# Mutating a nanobody against a flavin reductase-like protein

Our target was a flavin reductase-like domain-containing protein. The site spanned helices and neighbouring loops, mixing acidic side chains with hydrophobic ones.

Here is the target: MFLDVKDLNPQQCYQALVAAVIPRPIAWISTISASGVLNLAPYSFFTVASCQPLVLSVTQILPRDLQHKDTLTNLQQTGECVVNIVDQDAVELMNATCANFPADVDEFDVVAVPKVESKLVQVPGVAISPVRFECKLRQIITISDQPMGGSMMLLDVLAIHSADSCSSEQQILTEKINAVGKMGGSSYSTTAASFELRRPA

And here is the starting nanobody: QVQLVESGGGLVQAGGSLRLSCAASGFERPPRTMYWYRQAPGKEREWVAAIGMRLGREEYADSVKGRFTISRDNAKNTVYLQMNSLKPEDTAVYYCYVPRPQQYWGQGTQVTVSA

The predicted pose of the binder on its target:
Amino acid sequence: MFLDVKDLNPQQCYQALVAAVIPRPIAWISTISASGVLNLAPYSFFTVASCQPLVLSVTQILPRDLQHKDTLTNLQQTGECVVNIVDQDAVELMNATCANFPADVDEFDVVAVPKVESKLVQVPGVAISPVRFECKLRQIITISDQPMGGSMMLLDVLAIHSADSCSSEQQILTEKINAVGKMGGSSYSTTAASFELRRPA
Amino acid sequence: QVQLVESGGGLVQAGGSLRLSCAASGFERPPRTMYWYRQAPGKEREWVAAIGMRLGREEYADSVKGRFTISRDNAKNTVYLQMNSLKPEDTAVYYCYVPRPQQYWGQGTQVTVSA
């Protein structure tokens, strides 16, 4: 099948990309508004942008209804967030934070998400997350402010926290995280089934 | 017909121990994580402990680390909270919680720690 992008509407483009760009890592991001209201929302357009400096990239796609859970707005106001990795056990709690809540609602409270204090930022993390990144906003790159448009948030990583069950001797053990990935539609993948390939010499 | 039933609360002197249980029934699929929360009179509900039902990962609020232990029995769909070295500030109603597909709370069990 061949699809010329100029013949597609934005929804068709979105559907094609989320069906094909899989599995996607999930960033479950906590932020705080200028008035002190916490927000917690997941994003699946998430990757490493740089290792020196250490930077994560998370892209928000502006929904057609332009409604709420505005991680981007809070980052613009306060410049800090926590990126919480989601394991197989936490995925249902994460999904509960996706409900359509009013903009001034604290998802930590309404969904009863366990909080943990951060060390370098004011924004709390998710206590049950196996790995958390305390972050400061570096830059927002806006591709488009129209519906279905993207804004890429570049996040300087200030600190990394991992659960003891996922680490040994200052190393994060990938196979112990049991992270989930986003698939097309409402589907998720596990990372329990993996295999090794030695890199060629 | 989802039910969360807590038991094991009671009156205990400071320094004592109690073991709470929460039995889950009526879920179409087993919960992925089960939680203990507590609420003291005049205070907001606070998280105490959580356990992953598949991975077994345990997490604790700082106020109870080293004193409380959460455990599970997947055959019975039951979680336990072993509370040791109890303090008067641990006095609260203890609730079991599951966030799926809506938020399910037990009716709670009273724990009272006397000086």

Every structure and every verdict on binding here came from computation, not experiment. Numbering runs sequentially along each chain, without an antibody scheme. Mutations were always in the binder, and the residues it touched were the target's.

## Arginine in place of Tyr35, tyrosine in place of Arg57 and Glu59

Let's begin with Tyr35 in CDR1, which rested against target Leu93, Pro114 and Ile128. In CDR2, Arg57 paired with Asp87 and touched Pro130, while Glu59 met Ile128.

The binder with these mutations was predicted to underperform the start badly. No reliable pose emerged, so contacts could not tell us why.

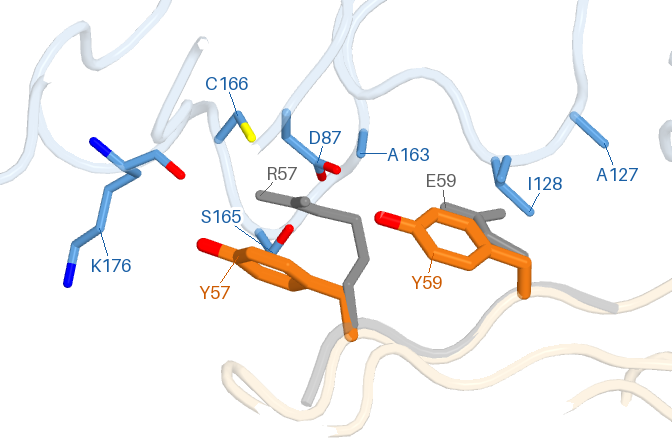
Tyrosine in place of Arg57 and Glu59, overlaid on the earlier pose near Asp87 and Ile128, with old side chains gray, new ones orange and target residues blue. In every panel, a dashed line is a polar contact in that particular model; the discussion ignores those that don't recur across predictions.

## Tyrosine in place of Pro99

Pro99, in CDR3, touched only target Leu93. Tyrosine, when placed there, favorably shifted predicted binding, and this mutant became the running best.

The ring reached Glu92, Leu93 and Ala96. Covering more of that helix probably outweighed the packing lost elsewhere.

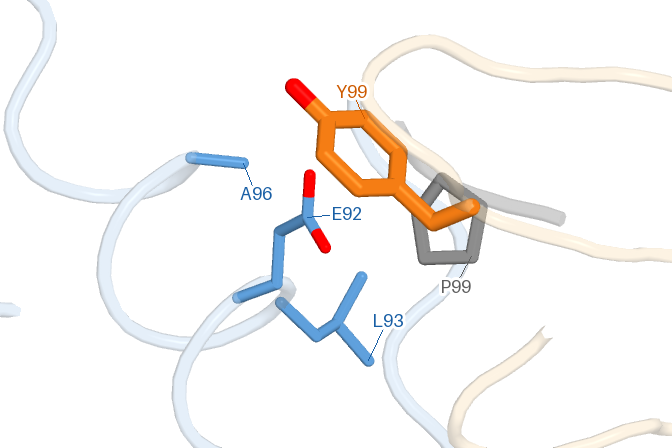
Tyrosine in place of Pro99, beside target Glu92, Leu93 and Ala96.

## Isoleucine in place of Thr33, arginine in place of Leu55

Thr33 in CDR1 hydrogen-bonded to the backbone of target Asp89, and Leu55 in CDR2 contacted Asp87, Asp89 and Asn178. Upon mutation, the modelled complex formed more readily, and both changes were kept.

Ile33 lay against Asp89 and Ile128, while Arg55 retained Asn178. Either hydrophobic packing or positive charge near an acidic surface might have helped.

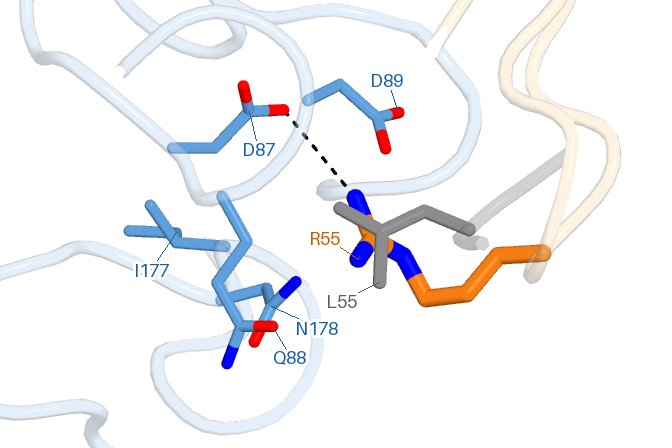
Arginine in place of Leu55, near target Asp87, Asp89 and Asn178.

## Histidine in place of Arg55, leucine in place of Glu59

Arg55 leaned on target Asn178, and Glu59 now only grazed Ala127, Ile128 and Ala163. The prediction for this pair: probable impairment.

Leu59 gained Ile128, but His55 scarcely reached Asn178, and binder Ile33 and Arg57 each lost packing. That was apparently a poor trade.

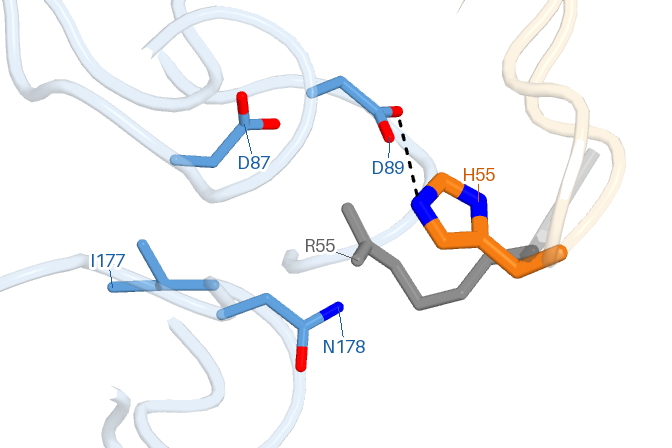
Histidine in place of Arg55, near target Asp89 and Asn178.

## Tyrosine in place of Arg57, glycine in place of Tyr97

Arg57 bonded to target Asp87 and the Ile128 backbone. Tyr97 in CDR3 bonded to the Val111 backbone and touched Ala112.

There was reason to expect much weaker binding from this mutant. It had no dependable pose, perhaps because two separate anchors went at once.

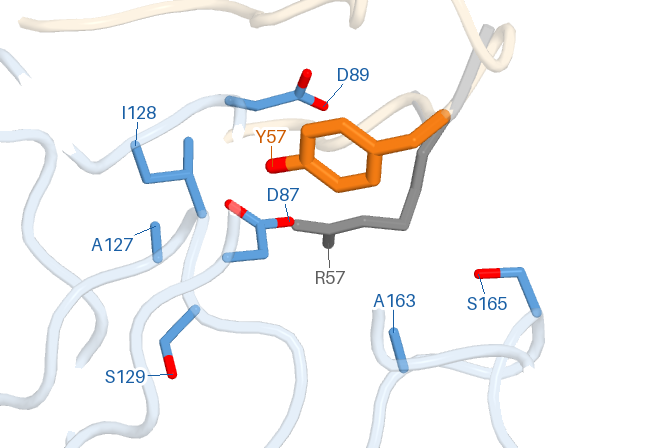
Tyrosine in place of Arg57, overlaid on the earlier pose near target Asp87 and Ile128.

## Tryptophan in place of Ile33, valine in place of Gln103

Ile33 touched target Asp89 and Ile128, while Gln103 in CDR3 bonded to the Val110 backbone and touched Val111. The binder with both mutations was predicted to underperform the running best.

Trp33 kept the same partners, but valine's side chain could not hydrogen-bond, and binder Arg32 swapped its salt bridge from Glu92 to Asp89. The missing bond or the added bulk may have been responsible.

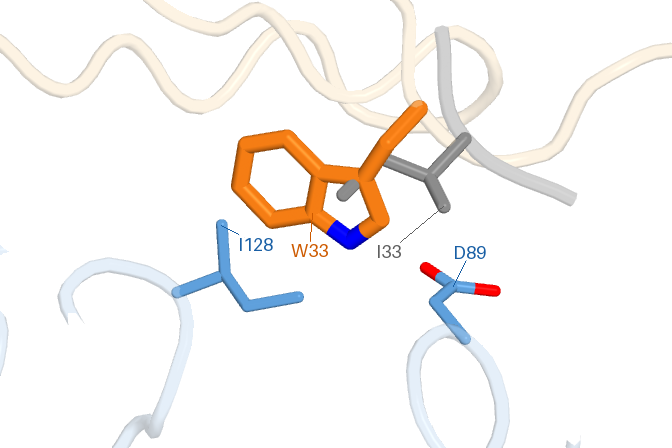
Tryptophan in place of Ile33, beside target Asp89 and Ile128.

## Histidine in place of Gly52, lysine in place of Arg54, threonine in place of Arg57

Back in CDR2, Gly52 and Arg54 merely brushed target Asp89 and Gln88, respectively, while Arg57 held Asp87 and the Ile128 backbone. These mutations, when placed in the running best, unfavorably shifted computed binding.

His52 hydrogen-bonded to Asp89, but Lys54 found no stable partner and Thr57 only skimmed Ser165. Leaving Asp87 without its salt bridge was a plausible cost.

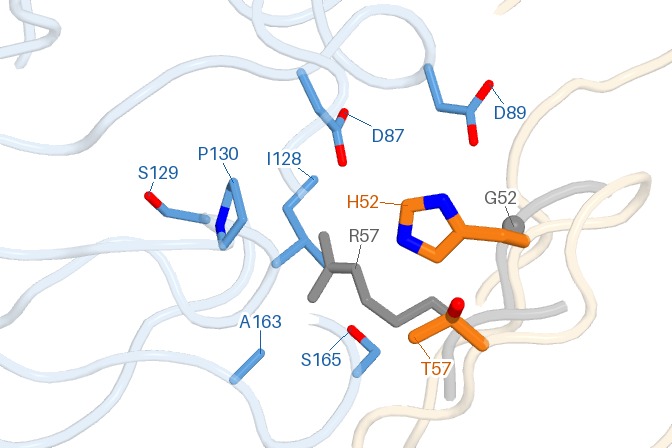
Threonine in place of Arg57 and histidine in place of Gly52, near target Asp87, Asp89 and Ser165.

## Lysine in place of Gly52, threonine in place of Arg57, glutamate in place of Pro101

Gly52 and Arg57 started with those same contacts, and Pro101 in CDR3 had no lasting partner. Upon mutation, the modelled complex formed more readily, and all three changes were carried forward.

Notice that Lys52 took over both the Asp87 salt bridge and the Ile128 backbone bond, which probably made Arg57 dispensable. But the Glu101 backbone and binder Arg29 also engaged target Glu92, as Arg32 moved to Asp89, so we cannot credit lysine alone.

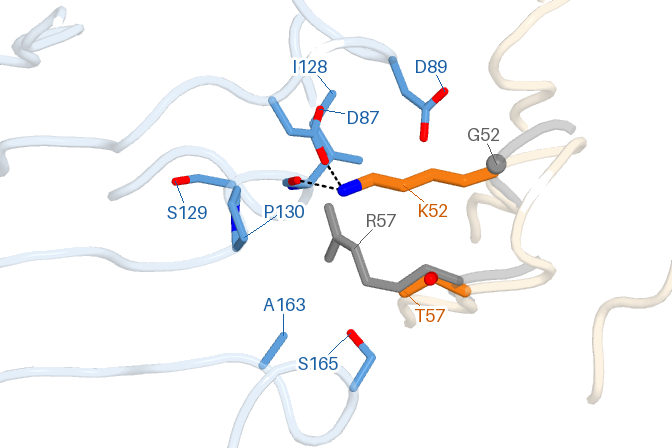
Threonine in place of Arg57 and lysine in place of Gly52, near target Asp87, Asp89 and Ile128.

## Tyrosine in place of Ile33, glutamine in place of Arg55, tryptophan in place of Gln103

Ile33 now touched target Asp89 and Ala90. Arg55 bonded to the Lys176 backbone, and Gln103 to that of Val110. The predicted effect on binding: probable impairment.

Tyr33 met Asp89 and Ile128, Gln55 bonded to Asp89, and Trp103 hardly reached Val110. Binder Lys52 also let go of Ile128, so lost bonds to the target's backbone were a likely cause.

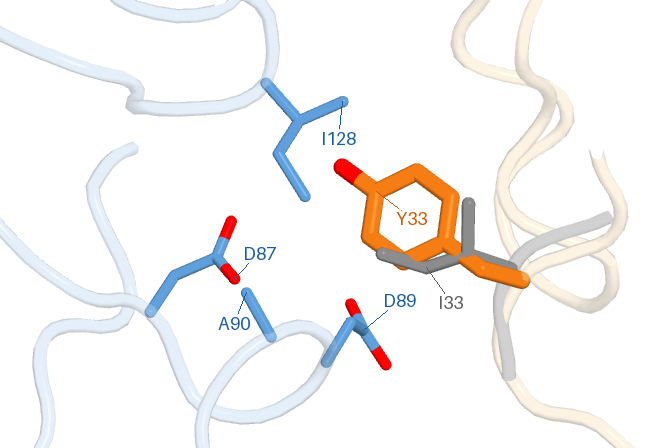
Tyrosine in place of Ile33, near target Asp89, Ala90 and Ile128.

## Asparagine in place of Lys52, glutamine in place of Arg100

Lys52 formed a salt bridge with target Asp87, as did CDR3's Arg100 with Glu92. There was reason to expect that these mutations made binding far weaker.

Asn52 hydrogen-bonded to Asp89, and Gln100 only grazed Glu92. Neutral amides seemed poor substitutes for charges here, though the two effects could not be separated.

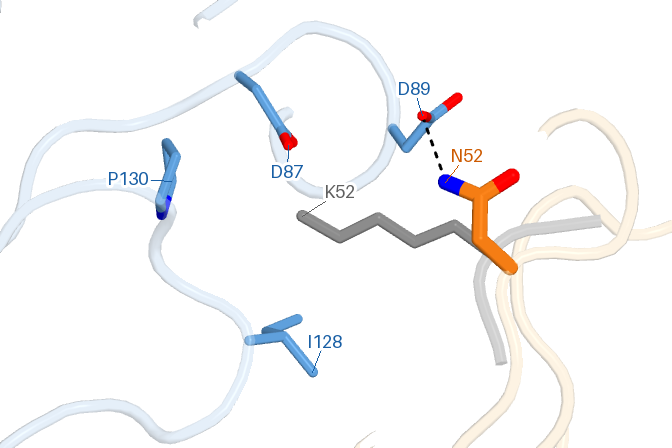
Asparagine in place of Lys52, near target Asp87, Asp89 and Ile128.

## Tyrosine in place of Glu59, arginine in place of Tyr99

Glu59 made only glancing contacts, whereas Tyr99 covered target Glu92, Leu93, Ala96 and Val111. The binder with this pair matched the running best in predicted binding and was not kept.

Tyr59 settled against Ala127 and Ile128, while Arg99 retained Leu93 and Ala96. Gains and losses may have cancelled.

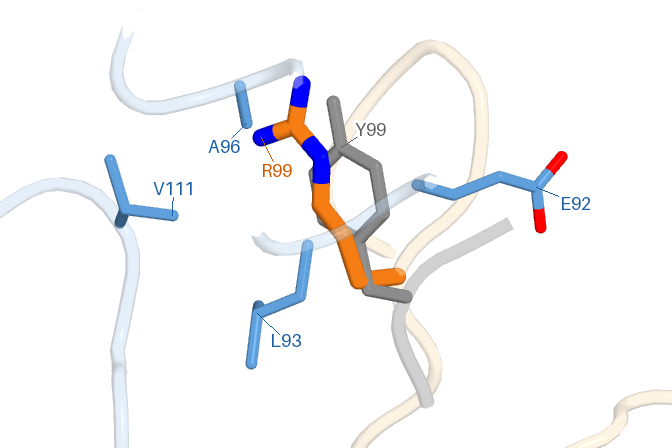
Arginine in place of Tyr99, near target Glu92, Leu93 and Ala96.

## Leucine in place of Tyr35, glutamate in place of Arg55, valine in place of Tyr99

Tyr35 touched target Pro114 and Ile128, Arg55 held Lys176 and Asn178, and Tyr99 covered its helical patch. These mutations, when placed in the running best, left computed binding about where it was, and were set aside.

Leu35 kept Pro114, Val99 kept Glu92 and Leu93, and Glu55 disengaged. New packing on Ile128 by binder Ile33 and Glu59 perhaps compensated.

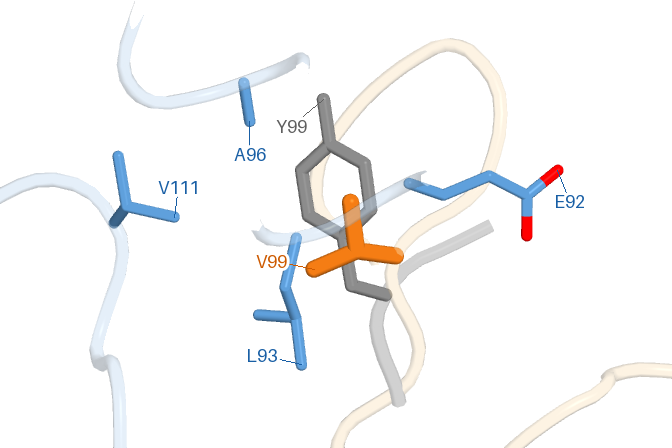
Valine in place of Tyr99, near target Glu92 and Leu93.

## Aspartate in place of Tyr99

Now consider Tyr99 alone, still against target Glu92, Leu93, Ala96 and Val111. Upon this mutation, the modelled complex formed far less readily.

Asp99 retained Leu93 but brought a negative charge close to Glu92. Since arginine and valine had been tolerated, albeit alongside other mutations, repulsion was a likelier explanation than losing the ring.

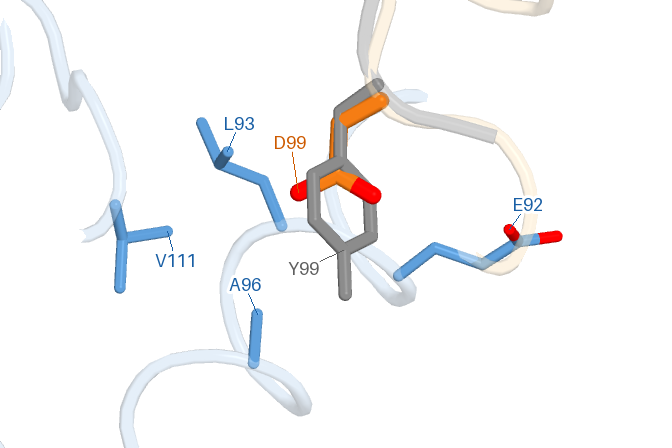
Aspartate in place of Tyr99, near target Glu92 and Leu93.

## Phenylalanine in place of Arg29, leucine in place of Ile33

In CDR1, Arg29 paired with target Glu92, and Ile33 touched Asp89 and Ala90. The prediction for this mutant: probable impairment, and a large one.

Phe29 found no steady partner, while Leu33 kept both contacts and added Ile128. Binder Arg32 lost its Asp89 salt bridge, but the contacts did not readily explain so large a drop.

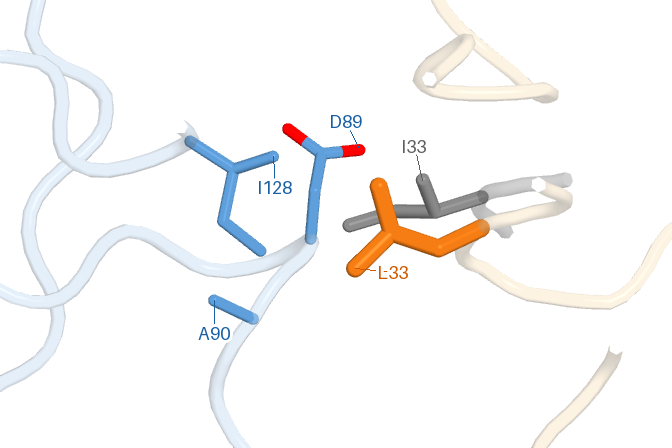
Leucine in place of Ile33, beside target Asp89, Ala90 and Ile128.

## Serine in place of Arg29, tyrosine in place of Arg32, phenylalanine in place of Tyr35

Arg29 and Arg32 paired with target Glu92 and Asp89, respectively, and Tyr35 lay on Pro114 and Ile128. There was reason to expect neither stronger nor weaker binding, and the running best stood.

Ser29 disengaged, Tyr32 rested on Asp89, and Phe35 preserved both contacts. Those CDR1 salt bridges appeared dispensable in this combination.

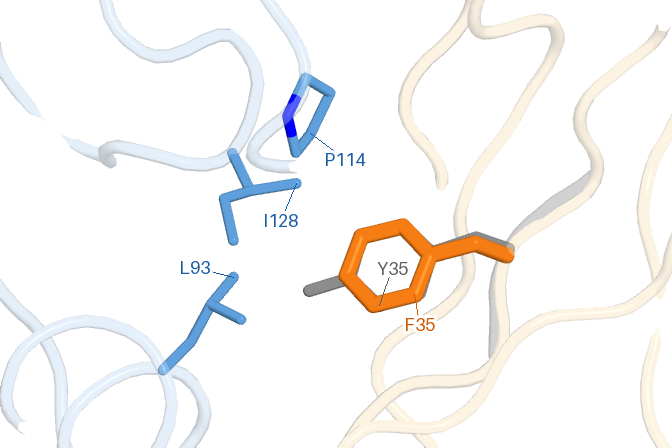
Phenylalanine in place of Tyr35, near target Pro114 and Ile128.

## The mutations carried forward

So where did we end up? The overall best carried Ile33, Lys52, Arg55, Thr57, Tyr99 and Glu101. It was predicted to bind far better than the start, with a confidently modelled interface.

Here is its sequence: QVQLVESGGGLVQAGGSLRLSCAASGFERPPRIMYWYRQAPGKEREWVAAIKMRRGTEEYADSVKGRFTISRDNAKNTVYLQMNSLKPEDTAVYYCYVYREQQYWGQGTQVTVSA

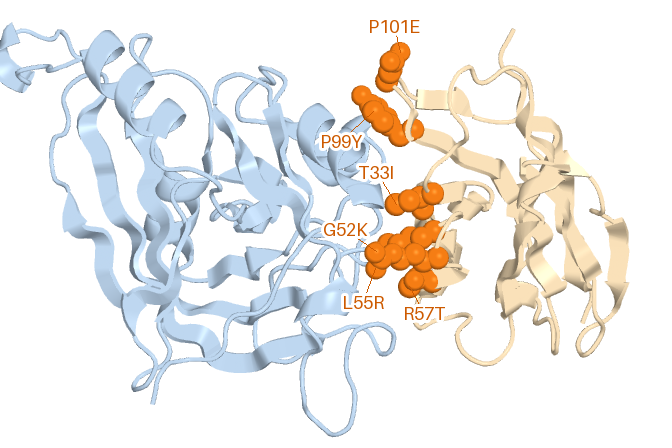
The final complex, with the target pale blue, the binder pale orange and side chains that differ from the start as orange spheres.

What did this target want? The predictions favored positive side chains facing its acids, with binder Lys52 at Asp87 and Arg100 at Glu92. They favored hydrophobic packing on target Leu93 from position 99, where tyrosine beat proline, and every mutant that replaced binder Ile33 fared worse, though none changed it alone.

They also favored keeping hydrogen bonds to the target's backbone from Lys52, Tyr97 and Gln103. Framework residues Tyr37, Trp47 and Trp105 made contacts too, but were never varied.

Finally, the predictions argued against aspartate at 99 and, less directly, against bulky aromatics at 33 or leaving target Asp87 without a positive partner.